Computed substitutions in an antibody Fv against a Zf-HC2 domain-containing protein

The target is a Zf-HC2 domain-containing protein from Pseudomonadota: MRLLLARHKMLRITCQHASRLLSQQEDAPLPFGKRVRLRLHLAVCDACSNVARQFAAIRLALQDWRERD
The starting antibody Fv, heavy chain (HC) then light chain (LC), each numbered sequentially from its first residue: VH: EVQLVESGGDLVKPGGSLKLSCAASGFTFSDFWMSWVRQTPDKRLEWVATIDQDGSDKYYPDTVKGRFTISRDNAKNTLYLQMSSLKSEDTAMYYCTRIFTDETLGTYFANYWGQGTSVTVSS VL: NIMMTQSPSSLAVSAGEKVTMNCKSSQSLLSLFASNNDLAWYQQKPGQSPKLLIYWASYRYSGVPDRFTGSGSGTDFTLTISSVQTEDLAVYYCHQSLDLSSQTFGGGTKLEIK

Predicted starting complex, target first:
Amino acid sequence: MRLLLARHKMLRITCQHASRLLSQQEDAPLPFGKRVRLRLHLAVCDACSNVARQFAAIRLALQDWRERD
Amino acid sequence: EVQLVESGGDLVKPGGSLKLSCAASGFTFSDFWMSWVRQTPDKRLEWVATIDQDGSDKYYPDTVKGRFTISRDNAKNTLYLQMSSLKSEDTAMYYCTRIFTDETLGTYFANYWGQGTSVTVSS
Amino acid sequence: NIMMTQSPSSLAVSAGEKVTMNCKSSQSLLSLFASNNDLAWYQQKPGQSPKLLIYWASYRYSGVPDRFTGSGSGTDFTLTISSVQTEDLAVYYCHQSLDLSSQTFGGGTKLEIK
């Protein structure tokens, strides 16, 4: 179901657009429609999933650095 | 410095009740999901409960559902676990944990643990 | 419920040796949303609380020495210590968080240093 929806032409976004959304959500929550499109893209794109993991890993590292000081 | 300090562990009889507390400091408590994890005498770890930032969502395994209630008071920076209908199987060291989350990735793991509080359920 | 099986239950090695321990899940731990493995490894030294070691099966947590390597995907996961140090004496637990309502730990692997 999720993979079929991710392949639907009207819901697809590009990797460049997905990367921008990943960066934007670090500053503020995304609107529902953008969140849905982003999650569907991550389900079928390993490269963008890796970018998402990199953002989360950096956030974790910065959080730990601030709190250990 | 992040600190999680559990308290309220005790010796209780089967069928009894007990409320655990976890005092949090060194971070903005209301920004984080929190969990309870217990370690039984045979050293196995068991997840017990998870709560989101404002207490709107709570999660339990079937083994404690209906008997345990996780709660939080963000004004006091304190996490709670209300336990009732206690069984000998609930004997364990109870740890308070702070959870790193990423909702887009569906990621939840415990990167800070307290020192634990001991609960013994015995007749 | 997702069963997590660790092997071996215990082992003893000399300092400097390579150690490999395994964790097997009864279901795939690949996330439904982002194709990441919801598998973490925790280390518990004697008398201490558990500490996060590895997340997403292979990402080393801050401050964890690079001799610790996590690998695997889906149902089969491995923790490797390339050159064991005396301070690595601990019990190692794998943990799955694929479903928030059914999180489970493996039974642990106790590592002893001869």
Structures and binding outcomes alike are computed from modelled interfaces; none is measured.

The first candidate carries HC R98N and HC E103K, both in CDR-H3. In the starting design, which serves as the reference, Arg98 hydrogen-bonds to target Gln63 and forms a salt bridge with target Glu67, while Glu103 only grazes target Arg39. Per the run, the pair appears to compromise predicted binding, and the reference stands. The model does not place either new side chain reliably. A likely reason is charge: neutral Asn cannot pair with Glu67, and Lys brings a positive charge towards Arg39.

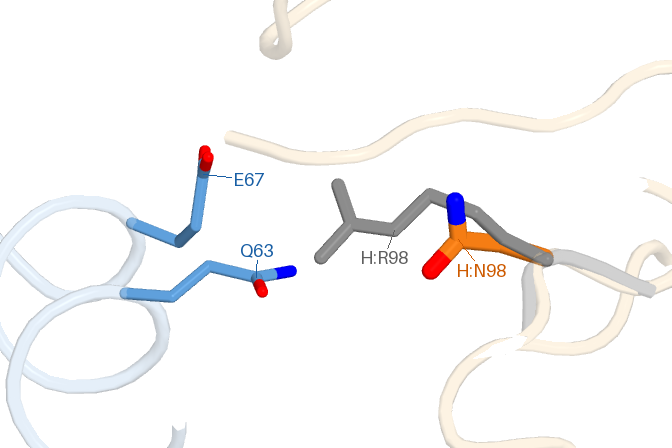
HC R98N near target Gln63 and Glu67, with the old side chain in gray, the new one in orange and the target's residues in blue. Throughout, dashed lines are the polar contacts of just the one model drawn; some don't hold up in repeat predictions, and the text doesn't count them.

Here HC F100W and LC Y55V are examined. Phe100, in CDR-H3, packs against target Ala56 and Leu60; Tyr55, a light-chain framework residue, also packs against Leu60. Predicted binding is about the same with the pair, so neither substitution is kept. Trp100 holds both of Phe100's contacts and adds a hydrogen bond to target Gln63, whereas Val55 has no lasting contact. The gain at one position may offset the loss at the other, since Trp keeps a broad aromatic surface and Val is small.

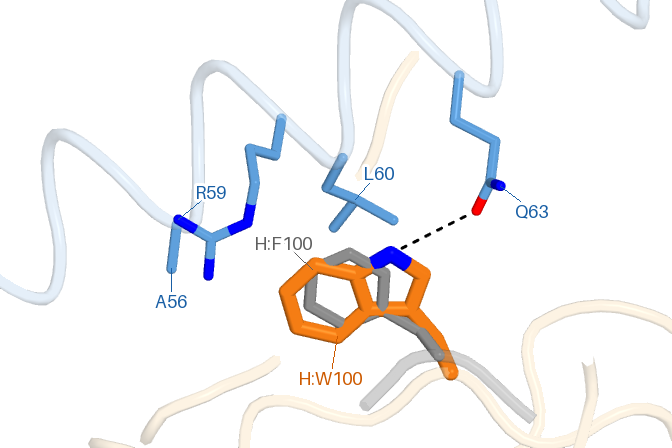
HC F100W near target Ala56, Arg59, Leu60 and Gln63.

The next candidate combines HC T104D and HC F109W in CDR-H3. Thr104 hydrogen-bonds to target Gln25 and packs on target Leu38; Phe109 packs on Leu60. Predicted binding to the target after T104D and F109W: greatly reduced. The reference is unchanged. Neither new residue has a pose that can be trusted, so the contacts themselves explain little. One plausible factor is the negative charge that Asp brings to the neighbourhood of apolar Leu38.

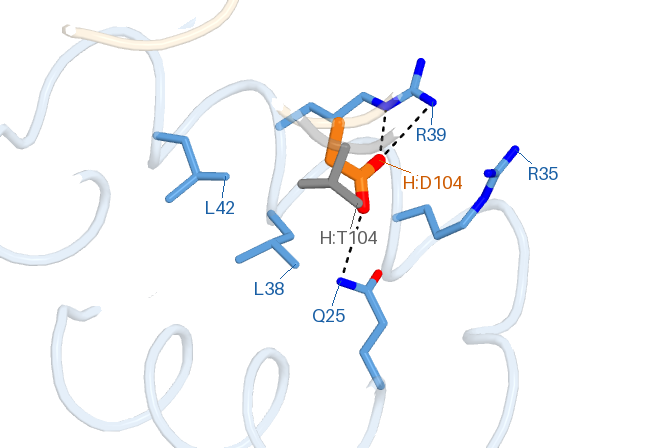
HC T104D near target Gln25, Arg35, Leu38, Arg39 and Leu42.

HC F100L is paired with LC F33M, a CDR-L1 substitution. Phe100 lies on Ala56 and Leu60 of the target. LC Phe33 packs on target Arg2, and its backbone hydrogen-bonds to the backbone of target Ala43. Per the run, the pair appears to compromise predicted binding severely, and the reference stays. The new contacts are too uncertain to read. Both substitutions replace an aromatic ring with a flexible aliphatic chain, which may be what costs binding, though the pair does not show which position matters more.

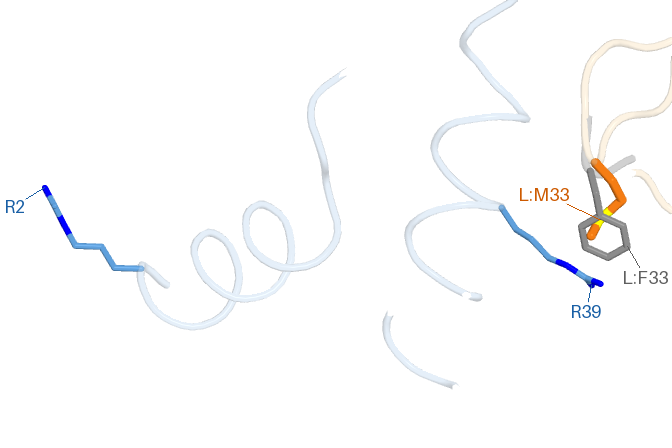
LC F33M near target Arg2 and Arg39.

Here HC T104W and LC W56E are examined. Thr104 has the contacts with Gln25 and Leu38 described above; Trp56, in CDR-L2, packs on target Arg53 and Ala56. Predicted binding is diminished by the pair, and both substitutions are dropped. The modelled positions of Trp104 and Glu56 are unreliable. Size is a possible reason at position 104, where Trp is far bulkier than Thr, but the loss of Trp56 could equally be responsible.

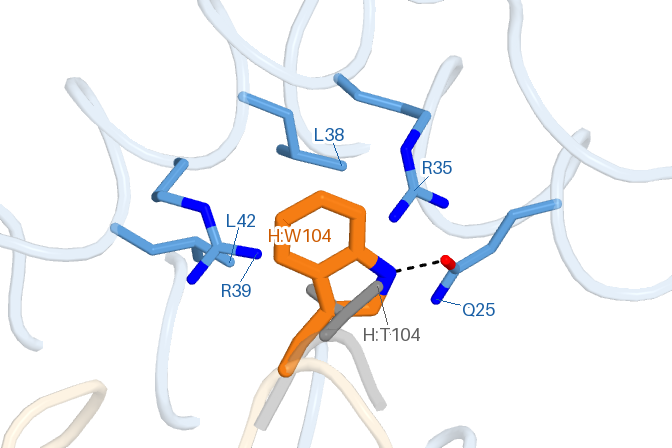
HC T104W near target Gln25, Arg35, Leu38, Arg39 and Leu42.

The following candidate carries HC F27R, in CDR-H1, and HC F100Y. Phe27 touches target Glu67 only lightly, while Phe100 packs on Ala56 and Leu60. Predicted binding to the target after F27R and F100Y: reduced. The reference remains as it is. Neither replacement is placed with confidence. Tyr keeps the ring of Phe but adds a polar hydroxyl, which may suit this largely apolar patch less well.

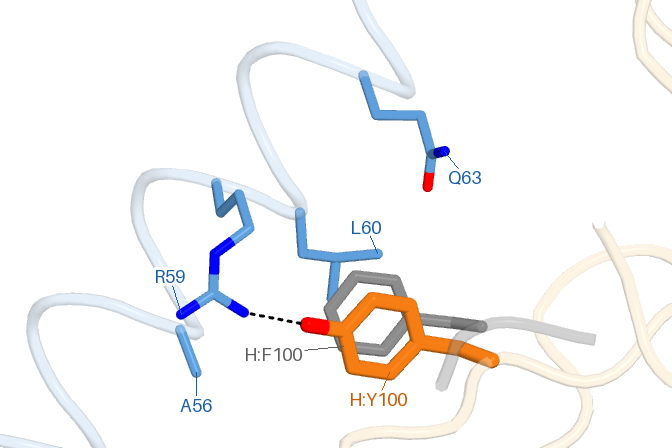
HC F100Y near target Ala56, Arg59, Leu60 and Gln63.

HC D102Y and LC S35K come next. Asp102, in CDR-H3, packs on Ala56 and forms a salt bridge with target Arg59. Ser35, in CDR-L1, makes only slight contact with target Leu42, Ala43, Asp46 and Arg53. Per the run, the pair appears to boost predicted binding, and both substitutions enter the reference. Tyr102 hydrogen-bonds to target Gln25 and Glu26 and packs on Glu26, Phe55, Ala56 and Arg59; Lys35 forms a salt bridge with Asp46. HC Phe100 also shifts, losing Ala56 but reaching Arg59 and Gln63. The likely reason is that both new side chains match their surroundings better, although their shares of the gain cannot be separated.

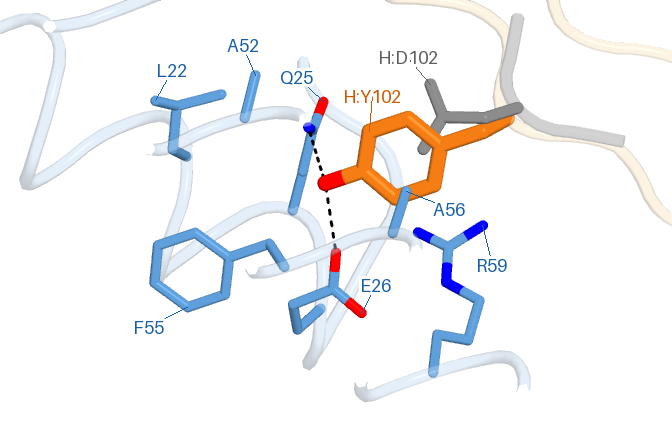
HC D102Y near target Leu22, Gln25, Glu26, Ala52, Phe55, Ala56 and Arg59.

Here HC L105F and LC W56Y are examined against the updated reference. Leu105, in CDR-H3, packs on target Ala52 and Arg53; Trp56 packs on Arg53 and Ala56. Predicted binding is strongly diminished by the pair, so the reference keeps Leu105 and Trp56. Yet Phe105 and Tyr56 retain the listed contacts of the residues they replace, and LC Tyr59 gains packing on Arg53 and Ala57. A salt bridge between HC Glu103 and target Arg39 disappears, but the contacts do not account for so large a drop.

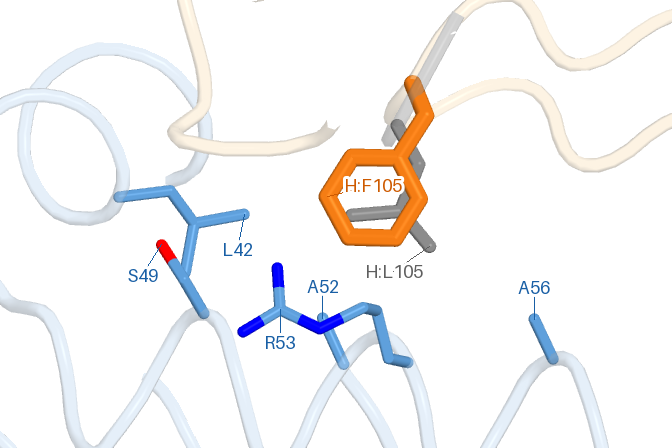
HC L105F near target Leu42, Ser49, Ala52, Arg53 and Ala56.

HC F100V is tried with LC W56L. In the current reference, Phe100 packs on Arg59, Leu60 and Gln63, and Trp56 on Arg53 and Ala56. Predicted binding to the target after F100V and W56L: greatly reduced. Neither is carried forward. Val100 keeps only Leu60, and Leu56 keeps only Arg53. HC Tyr102 also loses its hydrogen bond to Glu26 and its packing on Phe55. Smaller side chains covering less of the target are a reasonable explanation.

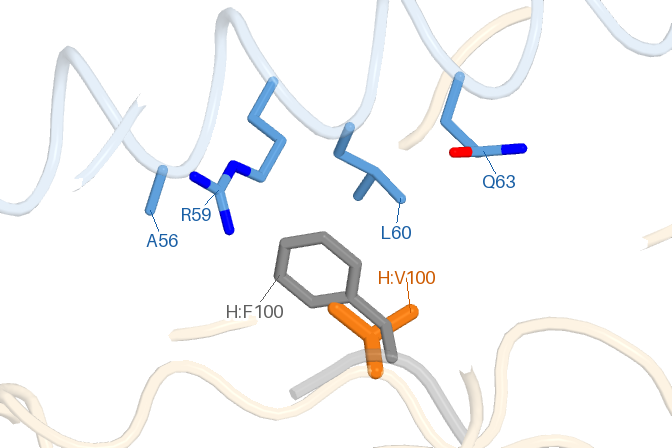
HC F100V near target Ala56, Arg59, Leu60 and Gln63.

The next candidate carries HC T101S and HC T104V, both in CDR-H3. The backbone of Thr101 hydrogen-bonds to Arg59; Thr104 hydrogen-bonds to Gln25 and packs on Leu38. Per the run, the pair appears to boost predicted binding, and both substitutions join the reference. Ser101 preserves the backbone hydrogen bond. Val104 gives up the one to Gln25 but packs on both Leu38 and Leu42. The apolar match between Val and these leucines is a likely contributor, though T101S is not tested apart from it.

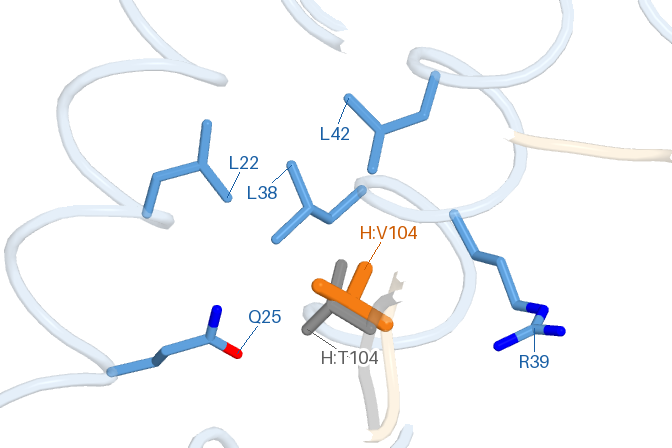
HC T104V near target Leu22, Gln25, Leu38, Arg39 and Leu42.

Here LC L32I and LC Y61F are examined. Leu32, in CDR-L1, has no lasting target contact in the reference. Tyr61, in CDR-L2, packs on Leu60 and target Asp64 and hydrogen-bonds to Asp64. Predicted binding is essentially unaffected by the pair, and the reference keeps Leu32 and Tyr61. Phe61 retains only Leu60, and the Lys35 salt bridge with Asp46 is lost. However, HC Tyr112 now hydrogen-bonds to Asp64 and LC Ser62 packs on it, which may compensate for the missing hydroxyl.

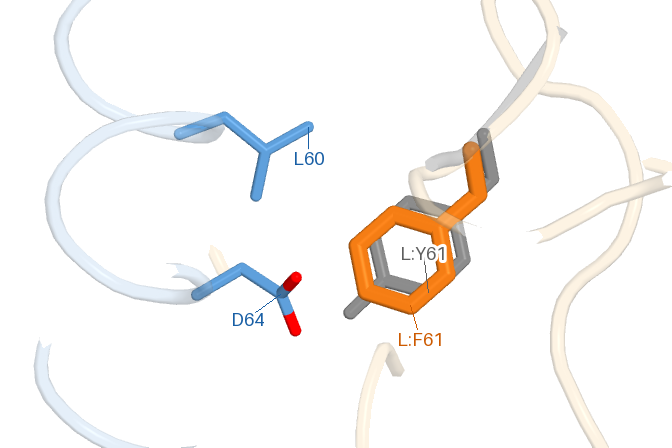
LC Y61F near target Leu60 and Asp64.

HC S101V is combined with LC A34D. Ser101 uses its backbone to hydrogen-bond to Arg59, and Ala34, in CDR-L1, uses its backbone to hydrogen-bond to Arg53. Predicted binding to the target after S101V and A34D: reduced. The reference is retained. Val101 keeps its backbone bond, but Asp34 loses the one to Arg53 and makes only light contact with Ser49 and Arg53. The backbone hydrogen bond from HC Glu103 to Arg39 goes too. Lost polar contacts may explain the decline.

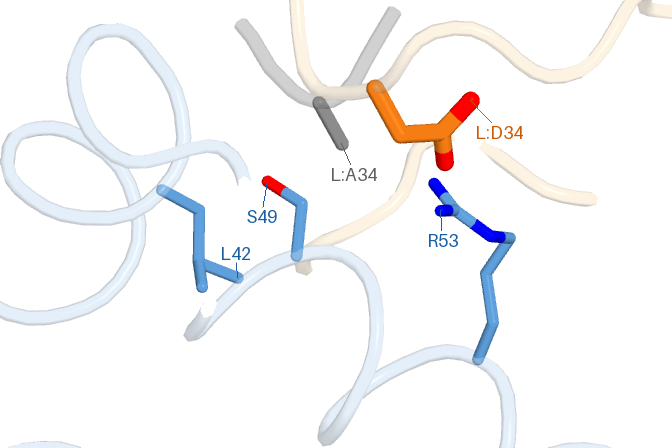
LC A34D near target Leu42, Ser49 and Arg53.

The next candidate pairs HC S101Q with HC G106W, both in CDR-H3. Ser101 has its backbone hydrogen bond to Arg59, and Gly106 sits lightly by Arg39. Per the run, the pair appears to compromise predicted binding severely, leaving the reference as before. Gln101 only skims Arg59. Trp106 packs on Arg2 and Arg39, but HC Glu103, LC Phe33 and LC Lys35 lose their polar contacts with Arg39, Ala43 and Asp46. Replacing Gly, which has no side chain, with bulky Trp may disturb the surrounding fit.

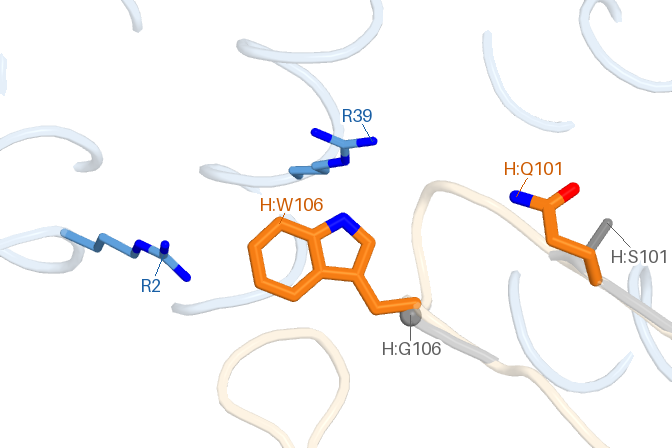
HC S101Q and HC G106W near target Arg2 and Arg39.

Here HC F100H and HC F109Y are examined. Phe100 now packs on Ala56, Arg59, Leu60 and Gln63, and Phe109 on Leu60. Predicted binding is strongly diminished by the pair, and both Phe residues stay in the reference. His100 keeps only Leu60, Tyr109 has no steady contact, and the Ser101 backbone bond to Arg59 is gone. Added polarity beside Leu60 is a plausible reason.

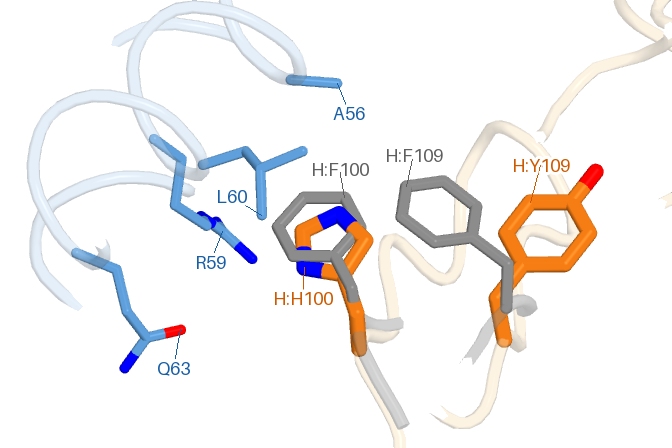
HC F100H and HC F109Y near target Ala56, Arg59, Leu60 and Gln63.

HC F27R returns, now with HC N111V in CDR-H3. Phe27 brushes Glu67, and Asn111 lies lightly against Leu60 and Asp64. Predicted binding to the target after F27R and N111V: about unchanged. Neither enters the reference. The backbone of Arg27 hydrogen-bonds to Glu67, while Val111 touches the target as lightly as Asn did. HC Tyr112 gains a hydrogen bond to Asp64 as LC Ser62 loses one, so small gains and losses may cancel.

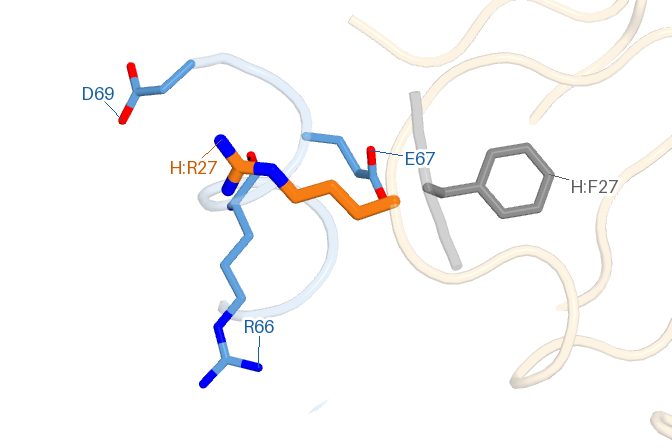
HC F27R near target Arg66, Glu67 and Asp69.

The overall best design is therefore the reference with HC T101S, D102Y and T104V and LC S35K. It is predicted to bind far better than the starting design, though its modelled interface is only moderately certain: VH: EVQLVESGGDLVKPGGSLKLSCAASGFTFSDFWMSWVRQTPDKRLEWVATIDQDGSDKYYPDTVKGRFTISRDNAKNTLYLQMSSLKSEDTAMYYCTRIFSYEVLGTYFANYWGQGTSVTVSS VL: NIMMTQSPSSLAVSAGEKVTMNCKSSQSLLSLFAKNNDLAWYQQKPGQSPKLLIYWASYRYSGVPDRFTGSGSGTDFTLTISSVQTEDLAVYYCHQSLDLSSQTFGGGTKLEIK

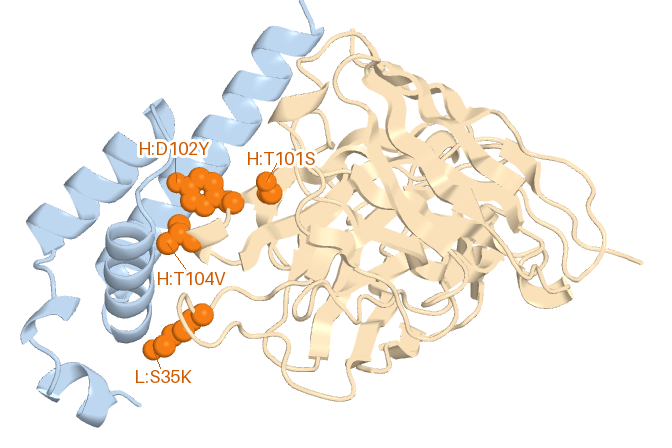
The whole final complex, with the target in pale blue, the binder in pale orange and the side chains that differ from the start as orange spheres.

Taken together, the predictions favor a binder that presents a broad aromatic side chain at HC 100, over target Ala56, Arg59, Leu60 and Gln63. Phe serves there and Trp may, while Leu, Val, Tyr and His all appear in weaker candidates. Tyr at HC 102 suits the mixed patch of Gln25, Glu26, Phe55 and Arg59, and Lys at LC 35 suits Asp46, although these two arrive together. At HC 104, a small apolar Val fits Leu38 and Leu42; candidates with charged Asp or bulky Trp fare worse. Phe at HC 109 and Trp at LC 56 look worth keeping, since every candidate that replaces either is predicted to be weaker. Arg at HC 98 offers a charge partner for Glu67, and a small residue at HC 101 is compatible with the backbone bond to Arg59. The predictions advise against bulk at HC 106 and against positive charge at HC 103, near Arg39. Because substitutions are always tested in pairs, each of these lessons is a lead to test alone, not a settled rule.